Side-chain edits in a minibinder for cyclic pyranopterin monophosphate synthase

This site on cyclic pyranopterin monophosphate synthase from Parvibaculum lavamentivorans is a mostly helical surface where leucine, valine, isoleucine and methionine lie among charged side chains. A binder has to cover the nonpolar groups while leaving the nearby charges either paired or in contact with water. The structures described here are computed, and every effect comes from how a structure prediction model rates the interface, not from measurement.

Target sequence: MAAKKLTHLDEKGAARMVDVSSKPVTSRSATAKGRVTMQPATLKLIAEDGLKKGNALEVARLAGIMAAKRTADLIPLCHPLAITKVEVDLKMDKKAGTVEVEATVKVAGQTGVEMEALTAVSVTCLTLYDMAKAVDRGMTIGDIRLTRKTGGKSGDYKAK

Starting minibinder, 84 residues: GKKKEFTPEEAKELLKKHPELKAEAKDLEKEFDDPKDKEVIDQLFAEMYARQGPKSVAKVAAMSGESPLARLVFLGRFASAPPQ

This is the structural model for those sequences.
Amino acid sequence: MAAKKLTHLDEKGAARMVDVSSKPVTSRSATAKGRVTMQPATLKLIAEDGLKKGNALEVARLAGIMAAKRTADLIPLCHPLAITKVEVDLKMDKKAGTVEVEATVKVAGQTGVEMEALTAVSVTCLTLYDMAKAVDRGMTIGDIRLTRKTGGKSGDYKAK
Amino acid sequence: GKKKEFTPEEAKELLKKHPELKAEAKDLEKEFDDPKDKEVIDQLFAEMYARQGPKSVAKVAAMSGESPLARLVFLGRFASAPPQ
């Protein structure tokens, strides 16, 4: 039986970067989501002046944008890309005890931006965690996933 | 959303009076393309000055040489927390 092979490995199992030199330059986008789950008191502090509310959410948002642009520095074998747009949105859900994060990244290029969107969400969540960890050691980061992509050879994708 | 303590115009005006803060703000803004994001950075520096007063200059000096991401996080903390 033939063994399954990861897309970023050669036949000896060594990591390799995907060759994209023959692919067309197209408009491509990816959207990812994630969340930070926290105690109600922590959410209230983020919403109020205790952490100078809005500033924590804005700093986390900006950190995610910065991280999307630096994904090739962080994620092995990712191509450097000329990203044309990064949008990060954070919404507090007081009933669920979460901050919901969504990132959309766009490029005109030869590869998709799935890793850039996932990285944006991940760093947004990490930054929010870091800013609030003194008051809530039990916060969790979770549900980080790709929810949509458009363009590229494999076509569009939308999570159920 | 809620209005920031400073409008973008008010923040720029305050930063003109404080060259060290303005210089750091402009350097961090190089990391962003969207003018709206640059305005948030100006607002955060103005809010830091409102909270920390003259100590803001020392806070900026302490951030010098740190990565852009670290400087952004320090800025957020200084703009949000009371002085130590």

In the starting model, binder F32, V40, L44, P68, L69 and L72 cover a helical stretch of the target that includes V59, L62, A63, I65 and M66. Around them, binder E31, D33, D37 and R77 form salt bridges with target R70, K69, R61 and D130, respectively. Each mutant is made from and compared with the reference, meaning the best design so far, initially the starting design.

The edit S56->A, in binder helix 4, is expected to help. Neither serine nor alanine keeps a steady contact with the target here. Elsewhere, binder E47 gains contact with target G50, and binder V40 loses contact with target L62. These shifts do not clearly explain the gain. Alanine favors a helix more than serine does, so the benefit may come through the binder's own fold. This mutant becomes the reference.

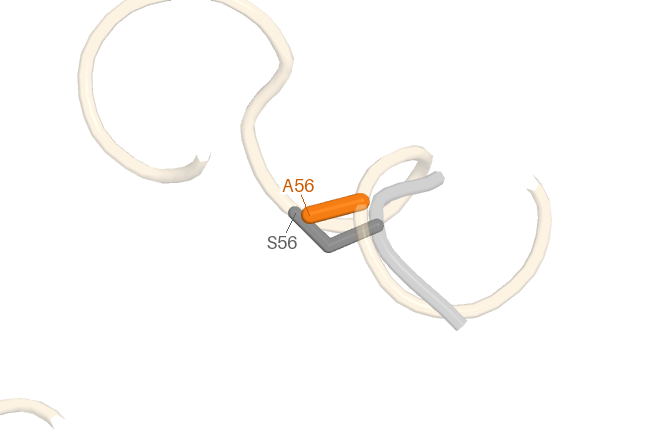
Binder S56->A, with the old side chain gray and the new one orange; target residues, blue in close-ups, are too distant to be drawn here. These views use one predicted model apiece and draw its polar contacts as dashes; some don't hold up in repeat predictions, and the text doesn't count them.

With R77->K in helix 5, the binder is predicted to bind worse. Lysine retains the salt bridge to target D130 and, like arginine, sits near the positive charge of target K133. Farther away, binder L44 loses contact with target L51 and N55, while binder F6 picks up target L51, among other shifts. Charge alone seems insufficient at position 77. Arginine's longer reach and broad guanidinium group may hold the binder in a better position. The reference keeps R77.

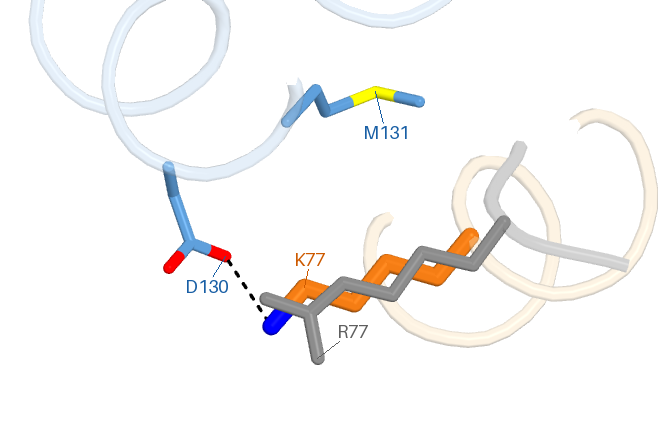
Binder R77->K beside target D130 and M131.

Combining the loop edits E5->N and S64->K gives a slightly better predicted binder. Binder E5 only grazes target G50 and K52, and asparagine does much the same while also brushing target L51. Binder position 64 has no steady target contact before or after, and binder V40 regains target L62. Both edits make the binder's net charge more positive, but the contacts offer no clear cause, and neither edit can be credited alone. Both enter the reference.

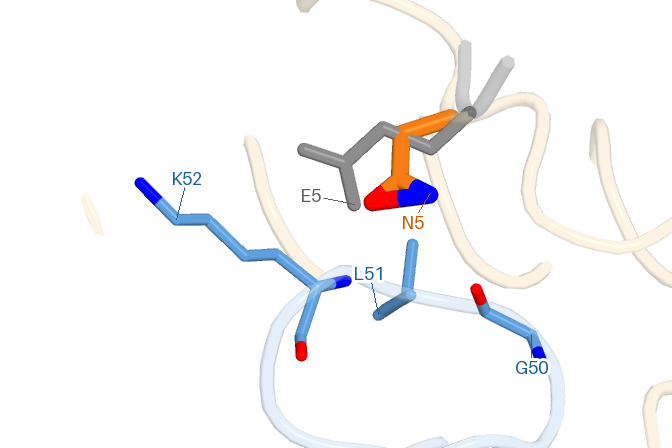
Binder E5->N near target G50, L51 and K52.

The mutant N5->V is predicted to bind about as well as the reference. Valine replaces a polar amide with a branched hydrocarbon, yet makes the same glancing contact with target G50, L51 and K52. This loop position probably buries too little surface to benefit from a nonpolar group. The reference keeps N5.

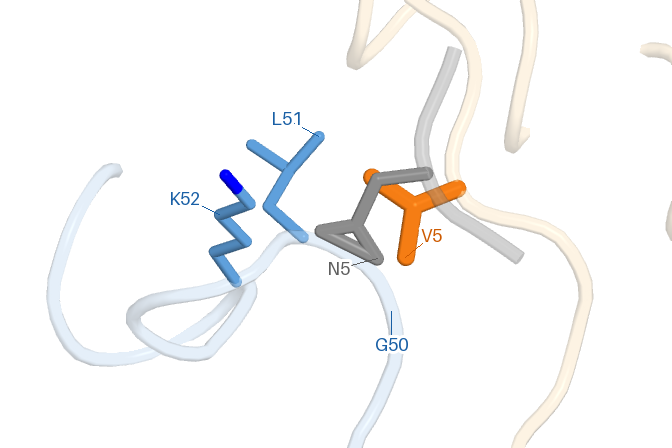
Binder N5->V near target G50, L51 and K52.

N5->T is expected to make little difference. Threonine is shaped much like valine but carries a hydroxyl, and it too only skims target G50, L51 and K52. The similar results for asparagine, valine and threonine suggest that the interface depends little on this side chain. The edit is not carried forward.

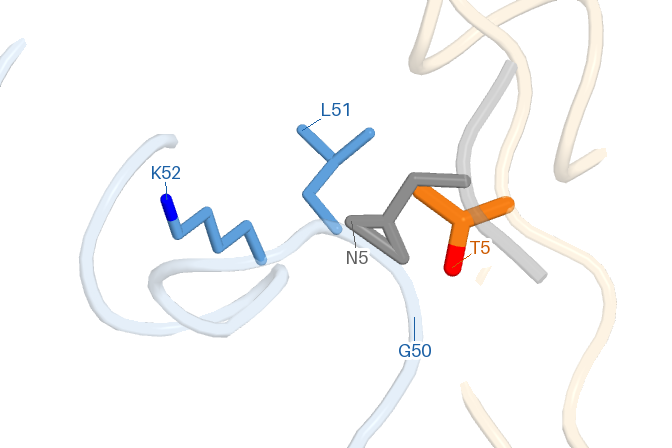
Binder N5->T near target G50, L51 and K52.

Together, F32->L in a binder loop and V40->A in helix 3 leave predicted binding about the same. Leucine covers target L62, I65 and M66 as phenylalanine does, suggesting that this patch can accept an aliphatic side chain in place of a ring. Where valine rests against target E58 and L62, the shorter alanine only just reaches them and target R61. The pair is tolerated, although the separate effects are unknown, and the reference is unchanged.

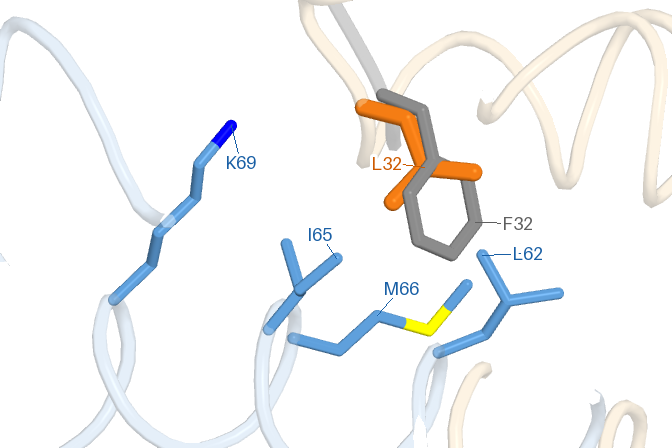
Binder F32->L with target L62, I65, M66 and K69.

The mutant carrying L44->Q in helix 3 and P83->I in the C-terminal loop is a far poorer predicted binder. Binder L44 lies against target L51, N55 and V59, whereas glutamine offers just a hydrogen bond to target N55. At binder position 83, proline's contact with target A134 gives way to isoleucine's contacts with target G50, L51 and V135. Binder R51 and S80 also lose their polar links to target D49, while new links form to target K52. A polar amide in a nonpolar seat is a plausible cause, but so is a rearranged tail, and this mutant cannot separate them. Neither edit is kept.

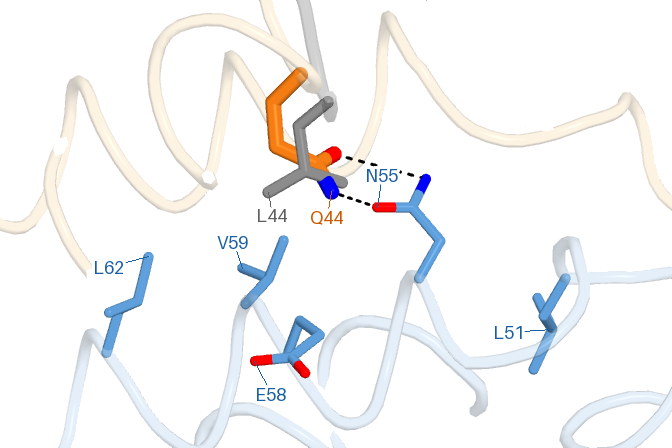
Binder L44->Q among target L51, N55, E58, V59 and L62.

Pairing D33->Q in a loop with A79->S in helix 5 is expected neither to help nor to hurt. Neutral glutamine gives up the aspartate's salt bridge to target K69. Serine preserves the backbone hydrogen bond from binder position 79 to target N55 and adds a side-chain bond to the same residue, while binder S80 loses its bond to target D49. The gains and losses may cancel, or each may be worth little in competition with water. The reference stays as it is.

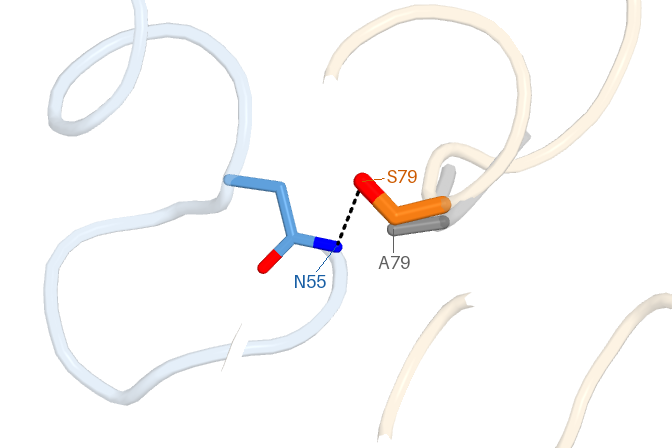
Binder A79->S beside target N55.

Q43->L, in helix 3, gives a comparable predicted binder. Glutamine rests against target L51, but leucine makes only marginal contact with it. Meanwhile, the binder's N-terminus gains contacts with target E48, and the bond between binder S80 and target D49 disappears. Extra hydrophobicity presumably adds little when the side chain hardly reaches its neighbor. Q43 remains in the reference.

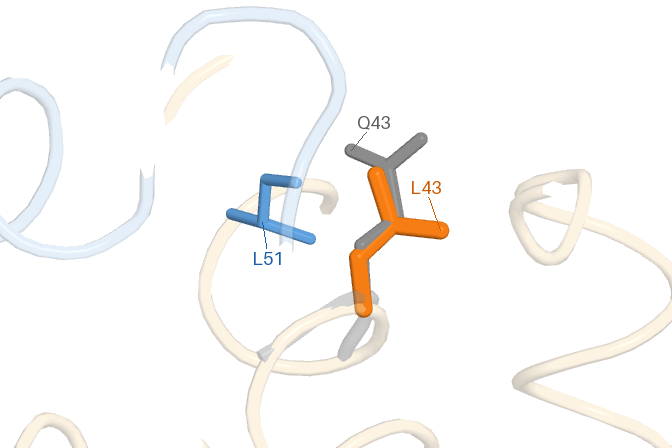
Binder Q43->L beside target L51.

The edit E47->Q, one turn along helix 3, has little effect on predicted binding. Glutamine keeps the glutamate's contacts with target G50 and L51 and adds a hydrogen bond to target N55, while binder L44 loses contact with target V59. Removing the charge while keeping a polar side chain of the same shape appears to bring no net benefit. The edit is not adopted.

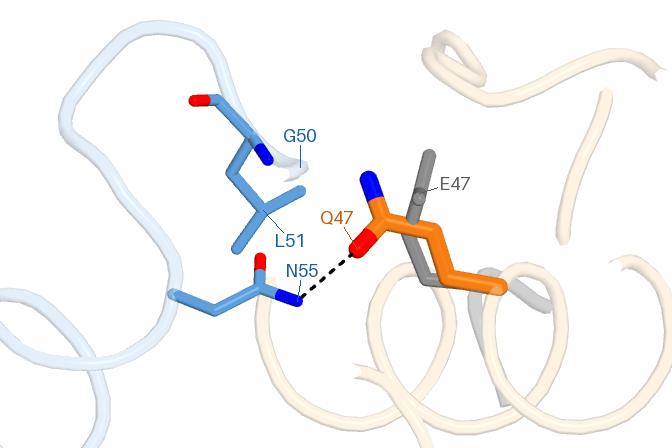
Binder E47->Q with target G50, L51 and N55.

With L72->M in helix 5, predicted binding stays level with the reference. Binder L72 spans target V59, L62, A63 and M66, and methionine retains only L62 and M66 of that patch. Nearby, binder P68 and L69 gain contact with target R70. Methionine's flexible, nonpolar chain may fill the space well enough despite its narrower footprint. The reference retains leucine.

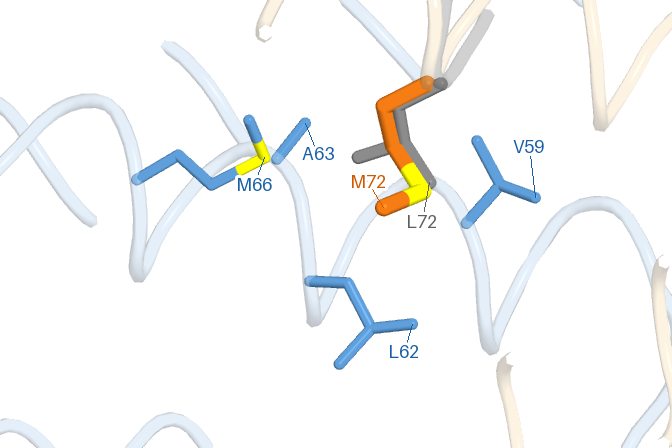
Binder L72->M against target V59, L62, A63 and M66.

The Q43->Y mutant is predicted to bind much like the reference. Tyrosine maintains contact with target L51 and adds a hydrogen bond to its backbone. However, binder L44 loses target L51, binder E47 loses target G50, and binder S80 loses its bond to target D49. The large ring may simply trade its neighbors' contacts for its own. As with leucine at this position, there is no reason to replace glutamine.

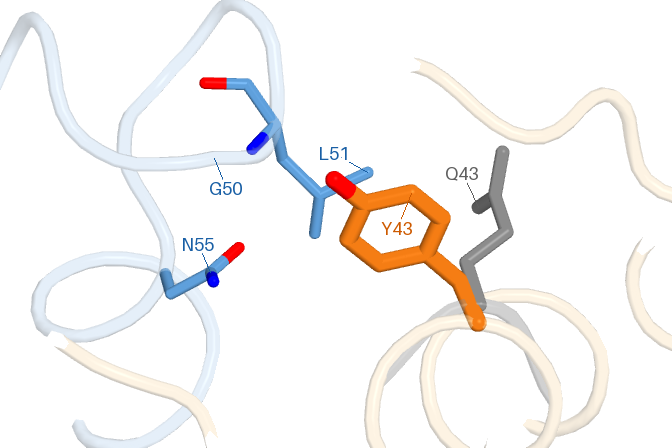
Binder Q43->Y with target G50, L51 and N55.

Making L72->V and G76->A together in helix 5 is expected to hurt greatly. Valine still touches target A63 and M66 but no longer reaches target V59 or L62. Binder G76 lies just within reach of target V59 and M131, and the added methyl of alanine sits against that methionine. Contacts with target D49, G50 and L51 are also disturbed. Valine may underfill the patch and suits a helix less well than leucine, while alanine may crowd a close approach. Either edit or both could be responsible, and neither is kept.

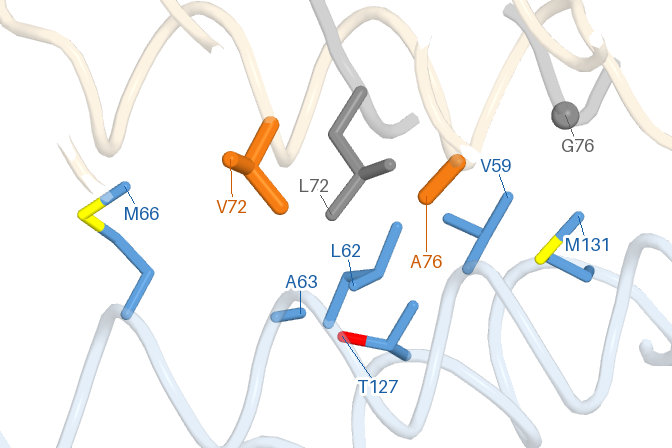
Binder L72->V and G76->A with target V59, L62, A63, M66, T127 and M131.

The single edit L72->Y yields a far poorer predicted binder. Tyrosine touches target V59, L62, A63 and M66 just as leucine does, and adds a hydrogen bond to the backbone of target E58. Binder P68 loses target M66 and binder E47 loses target G50, but both losses also occur in tolerated mutants, so the contacts alone do not explain the drop. Since methionine is accepted here, a reasonable inference is that the rigid, bulky ring and its hydroxyl fit this nonpolar space badly. L72 stays in the reference.

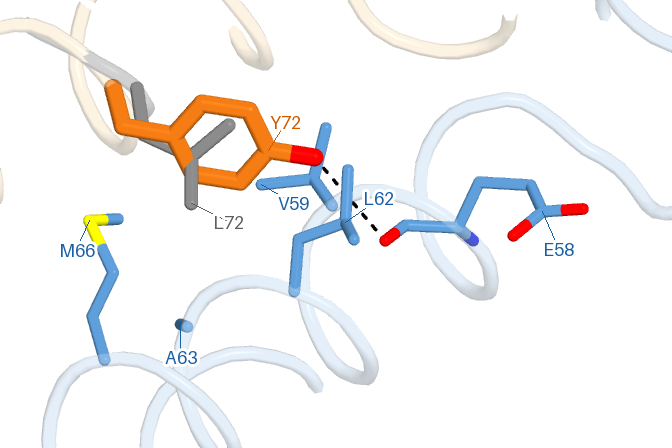
Binder L72->Y against target E58, V59, L62, A63 and M66.

The helix 3 edits V40->A and R51->K are together expected to be roughly neutral. Alanine again loosens the contact with target E58 and L62, and lysine preserves the arginine's salt bridge to target D49. V40->A now appears in two neutral pairs, which suggests that valine's bulk is not essential. Lysine also seems an adequate substitute in this setting, unlike at binder position 77. The reference does not change.

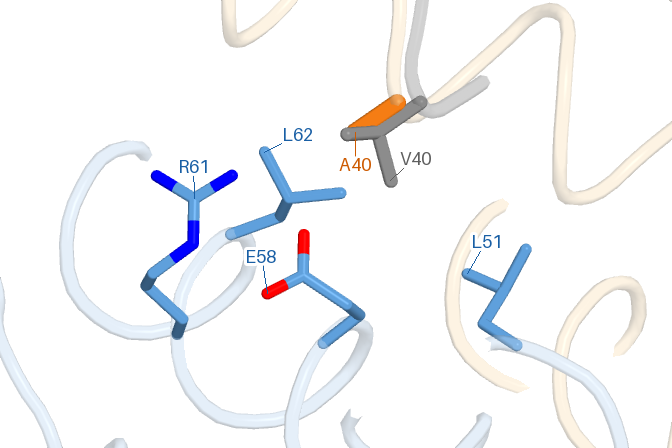
Binder V40->A with target L51, E58, R61 and L62.

The mutant E47->I, in helix 3, is predicted to bind better. Isoleucine lies against target G50 and L51, as glutamate does, so the partners stay the same while the chemistry changes. Neither partner offers a positive charge to a carboxylate, and a hydrocarbon can cover them without the cost of stripping water from a polar group. That reading also fits the neutral result for glutamine, which removes the charge but remains polar. This mutant becomes the reference.

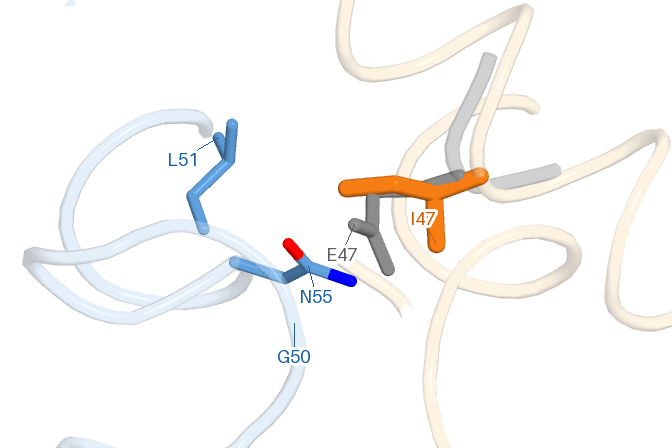
Binder E47->I with target G50, L51 and N55.

The best design in the series carries E5->N, E47->I, S56->A and S64->K. It is a far better predicted binder than the starting design, and its interface is modelled with confidence.

Final sequence: GKKKNFTPEEAKELLKKHPELKAEAKDLEKEFDDPKDKEVIDQLFAIMYARQGPKAVAKVAAMKGESPLARLVFLGRFASAPPQ

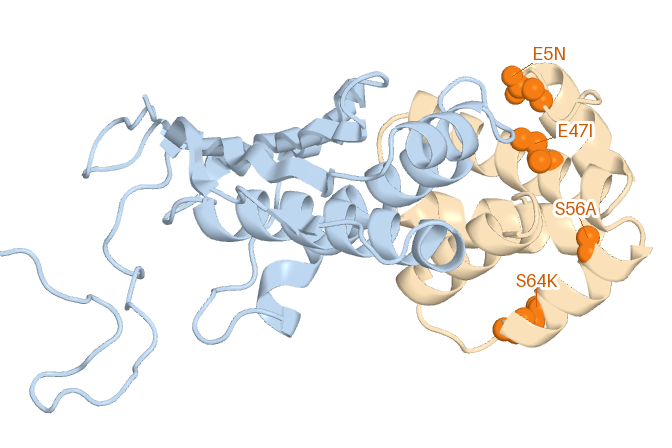
The whole final complex, with the target pale blue, the binder pale orange and the side chains that differ from the start shown as orange spheres.

The predictions favor a binder that covers two neighboring nonpolar areas with side chains of matching size. Over target V59, L62, A63, I65 and M66, binder L72 is central, supported by L28, F32, P68 and L69. Position 72 suits leucine or methionine, and position 32 appears to take phenylalanine or leucine. Around target G50 and L51, the preferred arrangement is isoleucine at binder position 47 beside leucine at 44. Binder positions 5 and 43, and probably 40, are more permissive, and alanine is favored over serine at 56, away from the interface.

At the polar rim, the predictions favor arginine over lysine at binder position 77, facing target D130. The best model also pairs binder E31, D33, D37 and R51 with target R70, K69, R61 and D49, and hydrogen-bonds binder residues 79 to 81 to target N55 and D49. Extra hydrogen bonds bring no predicted gain in these mutants. The changes to avoid are tyrosine at binder position 72, lysine at 77, and the combinations of L72->V with G76->A and L44->Q with P83->I.